# A nanobody against the acidic helix of an AlpA family protein

One glutamate stood out at this site, projecting from a helix at the spot where all three binding loops of a nanobody met. It belonged to our target, an AlpA family phage regulatory protein.

The target sequence: MTQSHSQSKKLIPGTEVTSIVGFGRTKLNLLVKAGKFPQPIRFSQNFIRWDLEEVEAWIEEQKATRV

The starting nanobody: QVQLQESGGGLVQPGGSLRLSCAASGFTFNDNMMYWVRQAPEKGLEWVSTILRGSDKAYYKDSVKGRFTVSRDNAKNTLYLQMNSLKPEDAAQYYCAKNKGGGPYSLYSVDGLDYRGQGTQVTVSS

The predicted pose of the binder on its target:
């Protein structure tokens, strides 16, 4: 049984996302605009966060489609 | 062309169980995350669960967690939803779904799910 991952809806900033995924903000922004990466939650103009669980799921998906 | 066909719905009493199936064709099933969504009469589409393609990792709406289990058989191109301890609020038309590809990546949202089948009806009544 999977742990309660939906209970740990941590919101992380873009700097943490780039650290986790291993590419920079330019690539991150491009993938978001193209719909190829989880969409961020915008609280205000300068306050943008990602759902950590979605980012981790995205990584799992990339491992499954390894080129 | 993408085809999704849901089955396994029916009438059950509260506390009962049903297992839904979704037969998929016209796309590479193994390369797609799959979703279960549902729609009660005169209500919007509601996300229920998502299963990743390359693992047994799955995600659930809080109200169904612990009662529903999504699974997939990639060899048979089939998605399943085991529904236990059914409640009246679970009554709905259930759909399996996928996004179009190239659309927004989303784990929980129904807004990017461009393909779904005709649905299968789940009715919960005493």

Every structure and binding effect here came from computational prediction, with nothing measured at the bench. Numbering is sequential along each chain and follows no antibody scheme.

That glutamate was Glu61, and it shared its helix with the target's Glu53, Glu54, Ala57, Trp58 and Glu60. At the start, the binder surrounded it with Met33 from CDR1, Leu52 and Arg53 from CDR2, and Tyr105 from CDR3. Further along, binder Tyr59, Leu107 and Tyr108 gathered around target Glu53. Each mutant was made from the best design so far, the incumbent, and replaced it only by ranking higher.

## The glutamates along the helix

The binder carrying Met33→Arg + Gly103→His showed a predicted gain in affinity over the starting design. Methionine had only rested against target Glu61, whereas arginine kept that contact and added a salt bridge. Binder His103 merely grazed target Gln39, and binder Tyr105 lost its hydrogen bonds to the target backbone. Charge pairing was the likelier source of the gain, though neither mutation was tried alone. Both were carried forward.

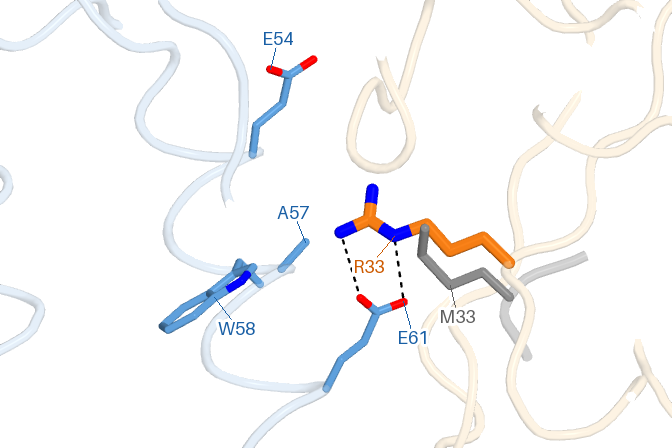
Met33→Arg, with the old side chain in gray, the new one in orange, and target Glu54, Ala57, Trp58 and Glu61 in blue. The close-ups each come from a single predicted structure, whose polar contacts are dashed; some don't hold up in repeat predictions, and the text doesn't count them.

The Arg53→Lys + Tyr108→Leu mutant was predicted to be a worse binder than the incumbent. Lysine stayed against target Glu61 but lacked arginine's salt bridge. Leucine, having no hydroxyl, gave up tyrosine's hydrogen bond to target Glu53, along with the contacts to target Gln7 and Lys9. The pose shifted, and either polar loss could have contributed.

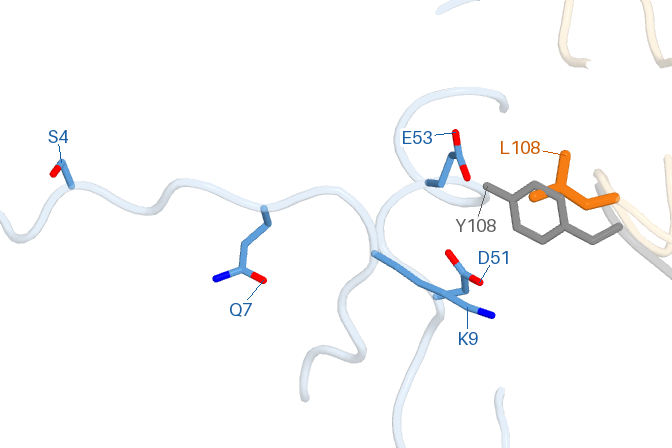
Tyr108→Leu beside target Gln7, Lys9, Asp51 and Glu53.

His103→Tyr + Ser106→Arg + Tyr108→Lys left the modelled hold tighter than the incumbent's. Serine had hardly reached target Glu54, but arginine formed a salt bridge with it and a hydrogen bond to the backbone of target Gln39. Binder Lys108 replaced a hydrogen bond to target Glu53 with a salt bridge, while Tyr103 only brushed target Gly35 in the shifted pose. Matching more of the helix's negative charge probably helped, and this mutant became the incumbent.

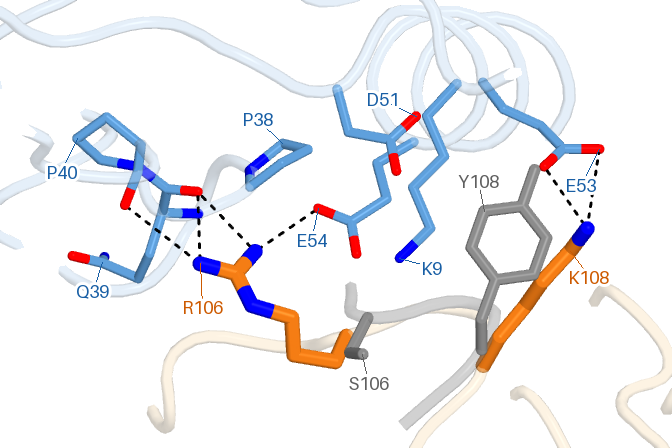
Tyr108→Lys and Ser106→Arg with target Gln39, Glu53 and Glu54.

Next came Arg53→Asp + Arg106→Ala, which was computed to underperform the incumbent. Aspartate made a backbone hydrogen bond to target Glu61 but put a negative charge beside it. Alanine surrendered arginine's bonds to target Glu54 and Gln39, and the neighbouring binder Leu107 lost its backbone hydrogen bond. Both mutations plausibly worsened the charge match.

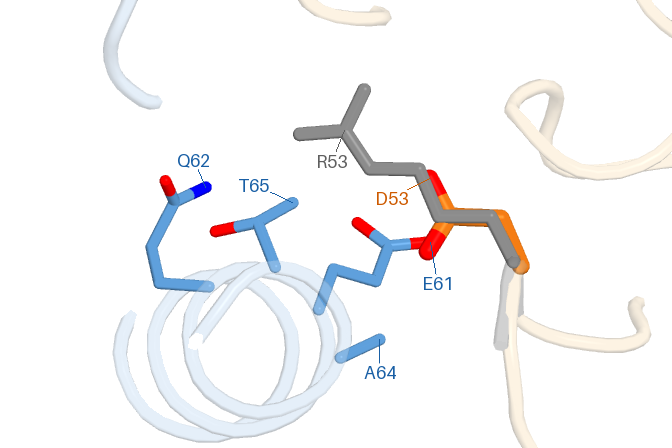
Arg53→Asp near target Glu61, Gln62, Ala64 and Thr65.

## Around the target's Ala57 and Glu61

For Leu52→Phe + Arg53→Lys, the predicted change in binding was a large decrease. Leucine had lain across target Ala57, Glu60 and Glu61, with arginine also against Glu61. The mutant could not be placed reliably, so there were no new contacts to read. A rigid ring may have fitted poorly so close to the helix.

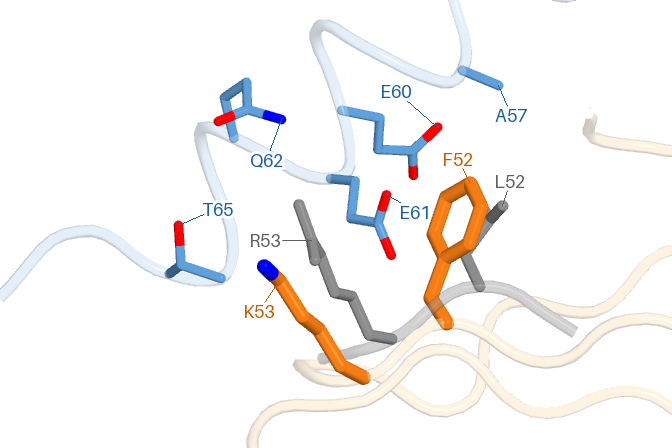
Leu52→Phe and Arg53→Lys with target Ala57, Glu60 and Glu61.

Judged against the incumbent, the Arg33→Tyr + Gly54→Ser + Gly102→Leu mutant had a far looser predicted hold. No dependable pose emerged. Tyrosine could not supply the charge that had paired with target Glu61. The glycines had only skimmed target Ala64 and Gly35, although replacing them might have restricted the binder's loops.

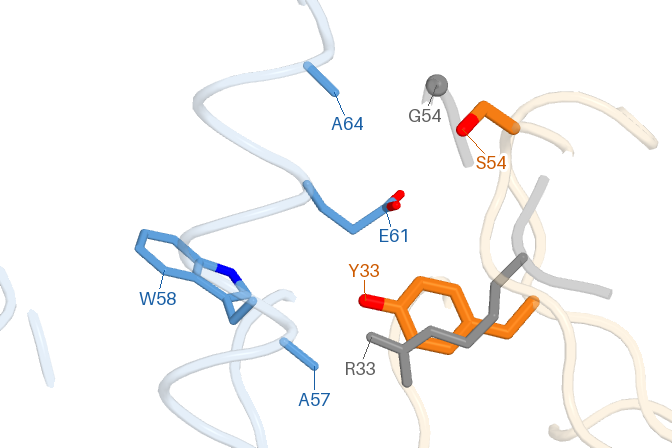
Arg33→Tyr and Gly54→Ser with target Trp58, Glu61 and Ala64.

Compared with the incumbent, the binder carrying Arg53→Thr + Leu107→Arg showed a large loss of predicted affinity, and its position became uncertain. Arg53 had leaned on target Glu61. Leu107 had nestled against target Glu53, Glu54 and Ala57, hydrogen bonding to Glu54 through its backbone. Despite the nearby acids, that spot may favor a nonpolar side chain, since alanine and the carbon stems of glutamates offer a greasy surface.

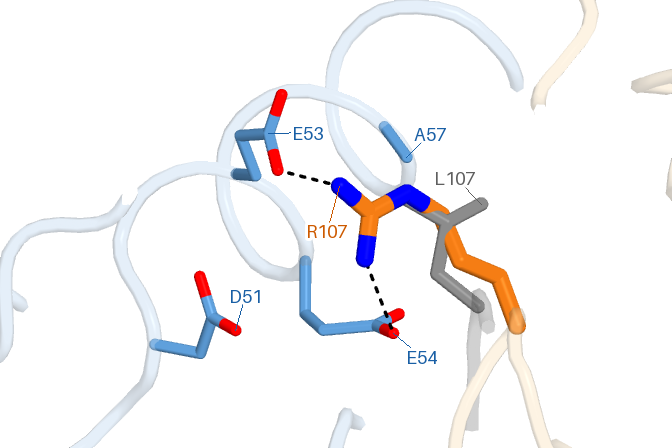
Leu107→Arg beside target Asp51, Glu53, Glu54 and Ala57.

The Arg33→His + Arg53→His mutant was modelled as a far worse binder than the incumbent. Both histidines still touched target Glu61, but the salt bridge from position 33 disappeared. As the pose moved, binder Leu52 slipped off target Glu60, and binder Arg106 stopped packing against target Gln39. Shorter and mostly neutral, histidine seemed a poor substitute for arginine.

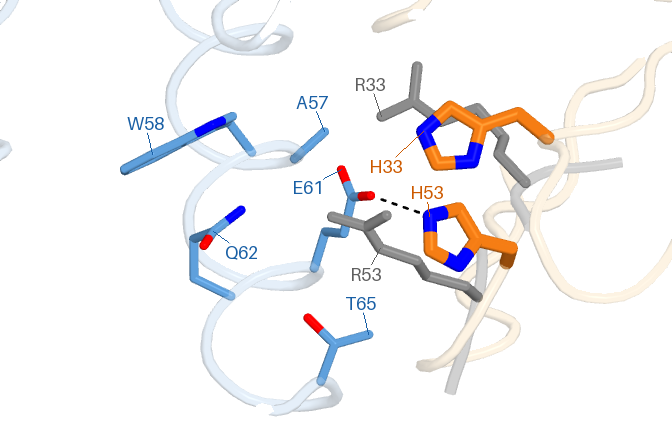
Arg53→His and Arg33→His around target Trp58, Glu61 and Thr65.

## CDR3 and the stretch near target Glu53

Gly102→Tyr + Pro104→Thr + Leu107→Arg left the expected hold much looser than the incumbent's. Proline had rested on target Gln39, glycine near target Gly35, and leucine on the helix. With no trustworthy pose, contacts could not explain the result, though this mutant again lacked Leu107.

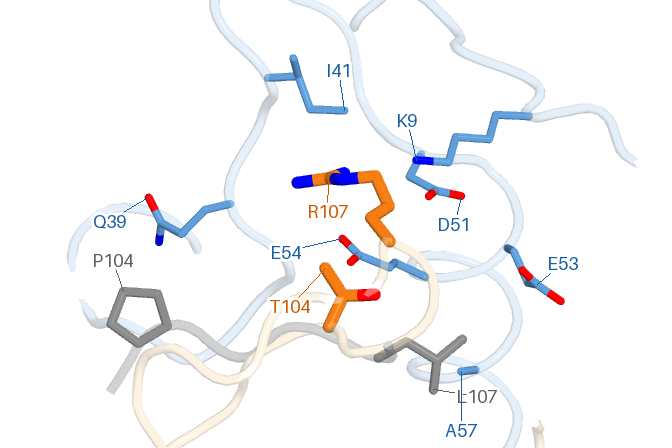
Leu107→Arg and Pro104→Thr, laid onto the earlier design's pose, with target Gln39, Glu53, Glu54 and Ala57.

With Gly101→Asn + Leu107→Tyr, the binder fell far short of the incumbent in predicted binding and found no convincing placement. Gly101 had made no consistent target contact, so suspicion fell on exchanging leucine for a bulky ring beside target Ala57. An effect of asparagine on loop shape remained possible.

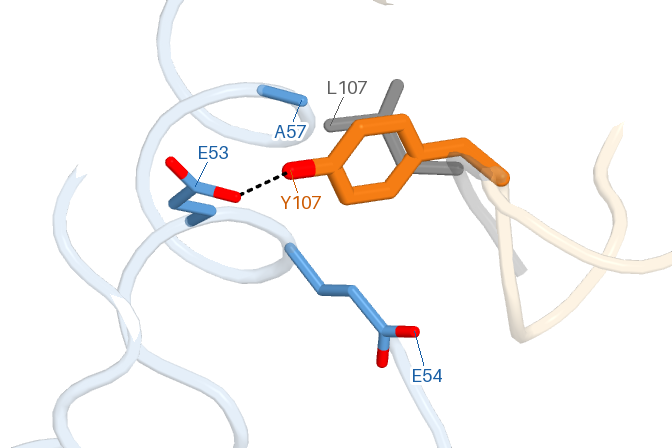
Leu107→Tyr with target Glu53, Glu54 and Ala57.

For Leu52→Met + Leu107→Glu + Lys108→Arg, computed binding decreased sharply, and the complex was too uncertain to interpret. Both leucines flanking target Ala57 were gone, and the new glutamate would have faced the target's own Glu53 and Glu54. Arginine preserved the charge that lysine had offered to target Glu53, making it the less likely culprit.

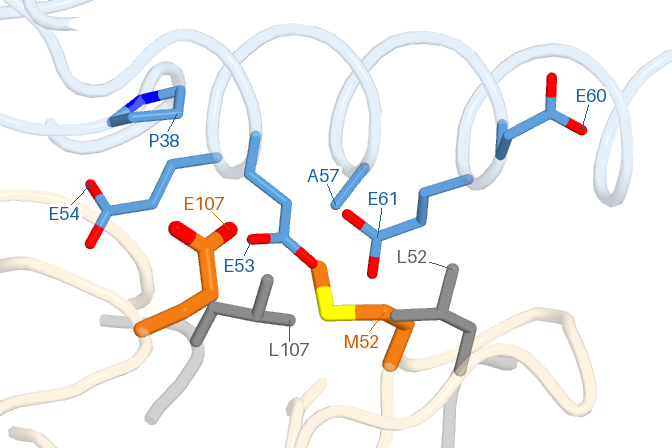
Leu107→Glu and Leu52→Met with target Glu53, Glu54, Ala57 and Glu60.

## Between the helix and the target's Gly35 loop

Against the incumbent, the Arg33→His + Pro104→Val mutant's modelled grip was far looser. Histidine offered target Glu61 a hydrogen bond in place of a salt bridge, and valine scarcely reached target Gln39, where proline had packed. Binder Leu52 also lost touch with target Glu60 and Glu61. Binder Arg53 picked up a salt bridge to Glu61, which apparently did not compensate.

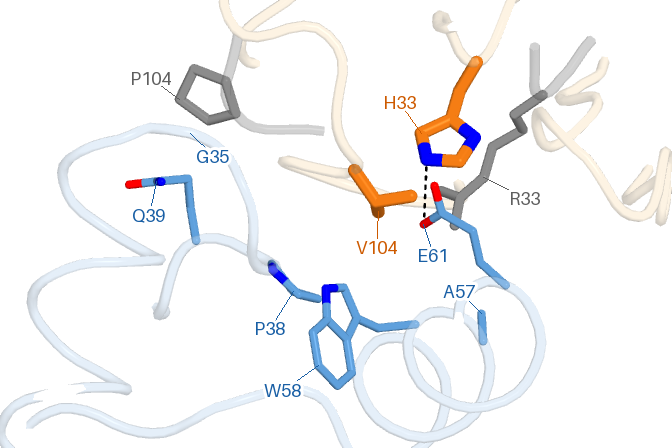
Arg33→His and Pro104→Val with target Gly35, Gln39, Trp58 and Glu61.

The binder carrying Gly102→Tyr + Lys108→Tyr showed a loss of predicted affinity relative to the incumbent. Tyr102 found no steady partner where glycine had brushed target Gly35. Tyr108 lay against target Lys9 and Glu53, hydrogen bonding to the latter, but lysine's salt bridge was gone. This suggested that charge mattered more than added packing at position 108.

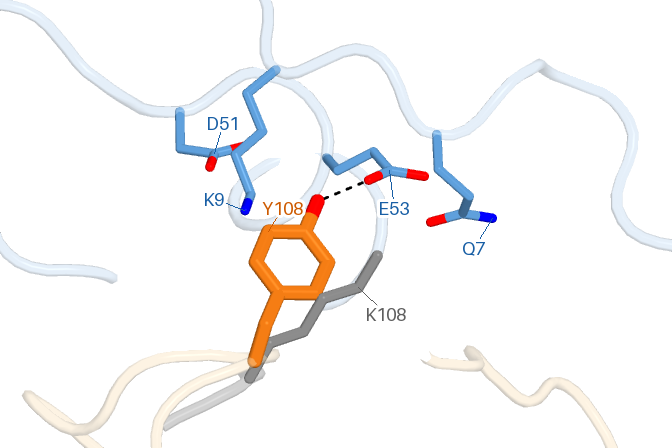
Lys108→Tyr beside target Gln7, Lys9, Asp51 and Glu53.

The Pro104→Phe + Lys108→Arg mutant was a better predicted binder than the incumbent. Phenylalanine settled on target Gly35, whereas proline had touched target Gln39. Arginine kept the salt bridge to target Glu53 and added packing. Meanwhile, binder Tyr103 gained a backbone-to-backbone hydrogen bond with target Gln39 and contact with target Glu61. Removing proline's constraint may have let the loop seat that tyrosine. Both mutations were kept.

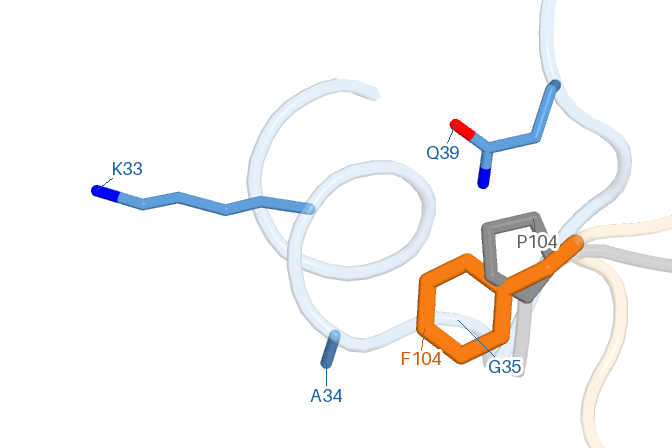
Pro104→Phe with target Lys33, Ala34, Gly35 and Gln39.

Leu52→Gly + Gly54→Pro + Phe104→His left the computed hold far looser than the new incumbent's. Glycine abandoned leucine's contacts with target Ala57, Glu60 and Glu61, and binder Arg33, Arg53 and Tyr59 each lost an interaction with the helix. Proline did reach target Ala64, and histidine met target Gln39 instead of Gly35. The gap left by leucine probably outweighed those contacts.

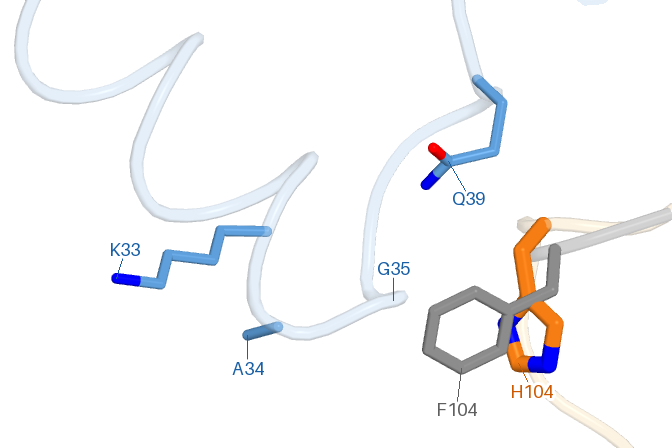
Phe104→His with target Lys33, Ala34, Gly35 and Gln39.

## The pocket beside target Trp58

Arg33→Lys + Tyr103→Phe + Leu107→Gly gave a binder predicted to underperform the incumbent by a wide margin, with no reliable pose. In the incumbent, Tyr103 lay between the target's Gly35 to Pro38 loop and Trp58, hydrogen bonding to target Glu61 and Gln62. Phenylalanine lacked its hydroxyl, glycine removed leucine's packing surface, and lysine shortened the reach toward Glu61. Their effects could not be separated.

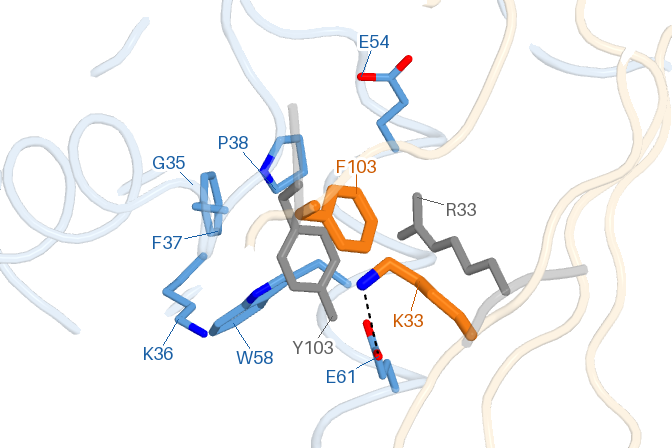
Tyr103→Phe and Arg33→Lys with target Phe37, Pro38, Trp58 and Glu61.

For Tyr103→Ala + Phe104→Pro, the expected change in binding was a steep drop. Alanine kept only a glancing contact with target Gly35, and proline returned to target Gln39. Binder Tyr105 picked up target Phe37 and Pro38, and binder Arg53 reached target Thr65, but these contacts seemingly could not replace Tyr103's packing and hydrogen bonds.

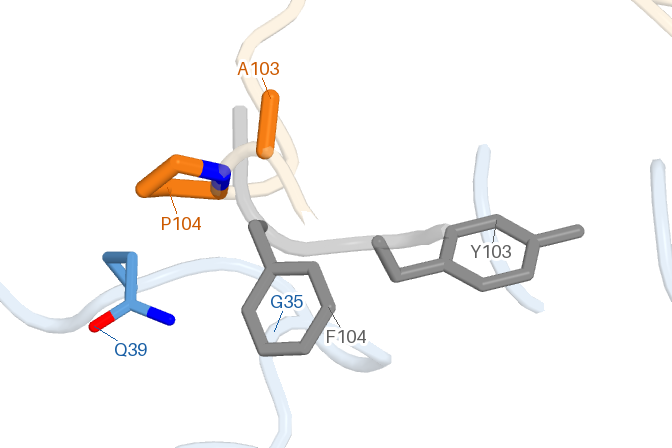
Tyr103→Ala and Phe104→Pro near target Gly35 and Gln39, with the old binder laid onto the new pose.

Set beside the incumbent, the Tyr103→Ile + Leu107→Lys mutant had a much weaker modelled hold. Its placement was unresolved, leaving only chemistry to reason from. Isoleucine had neither the flat ring nor the hydroxyl that tyrosine brought to the pocket, and lysine put a charge where leucine had covered target Ala57.

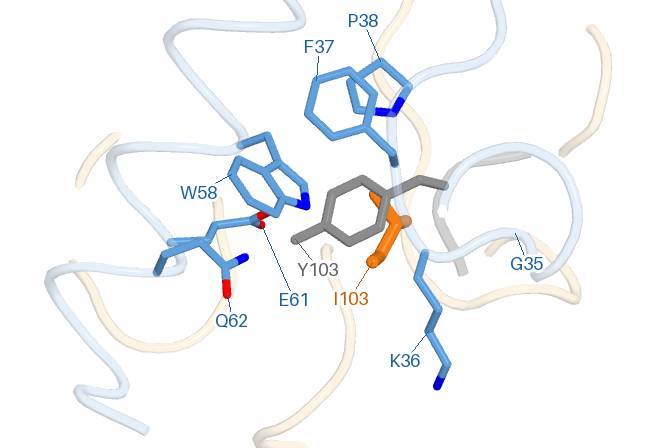
Tyr103→Ile with target Phe37, Pro38, Trp58, Glu61 and Gln62.

In comparison with the incumbent, the binder carrying Arg53→Ser + Tyr59→Arg + Tyr103→Gln showed a large predicted loss of affinity. Serine preserved the backbone hydrogen bond and packing at target Glu61, and Arg59 traded tyrosine's packing for salt bridges to target Glu53 and Glu60. Yet glutamine only grazed target Gly35, the pose moved, and binder Phe104 came off that glycine. Extra salt bridges apparently could not make up for a vacated pocket.

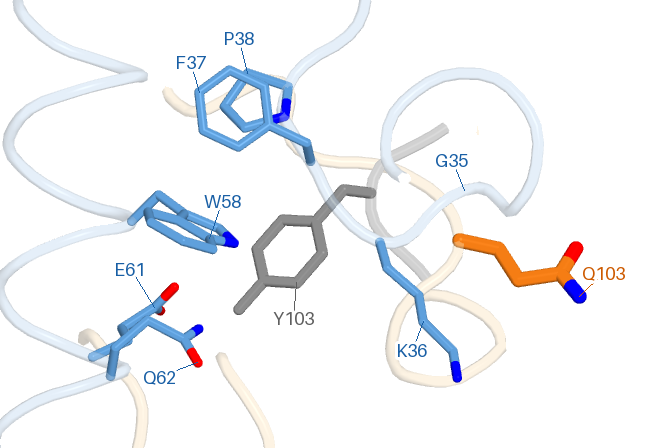
Tyr103→Gln with target Gly35, Phe37, Pro38, Trp58 and Glu61.

## The whole interface

The best design overall carried Met33→Arg + Gly103→Tyr + Pro104→Phe + Ser106→Arg + Tyr108→Arg. It ranked far above the start in predicted binding, with a confidently modelled interface.

Its sequence: QVQLQESGGGLVQPGGSLRLSCAASGFTFNDNRMYWVRQAPEKGLEWVSTILRGSDKAYYKDSVKGRFTVSRDNAKNTLYLQMNSLKPEDAAQYYCAKNKGGYFYRLRSVDGLDYRGQGTQVTVSS

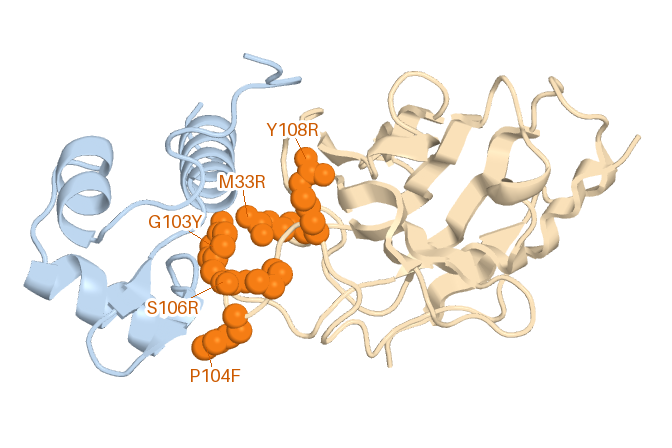
The final complex, with the target in pale blue, the binder in pale orange, and side chains that differ from the start as orange spheres.

So what did this target want? The predictions favored long, positive side chains facing particular glutamates: binder Arg33 at target Glu61, Arg106 at target Glu54, and Arg108 at target Glu53. They also favored keeping binder Arg53 against Glu61.

Between those charges, they favored leucines at binder positions 52 and 107, flanking target Ala57 with support from binder Tyr59. Every mutant that replaced Leu107 lost a reliable pose, even when the replacement was positive. In the pocket beside target Trp58, they favored tyrosine at binder position 103, offering both a ring and hydrogen bonds, with Phe104 beside it on target Gly35.

Because the mutations came in groups, these preferences remained inferences. Taken together, the predictions argued against bringing acids to this helix, neutralizing its positive partners, resizing or charging the leucines, and giving up the pocket tyrosine, even for additional salt bridges.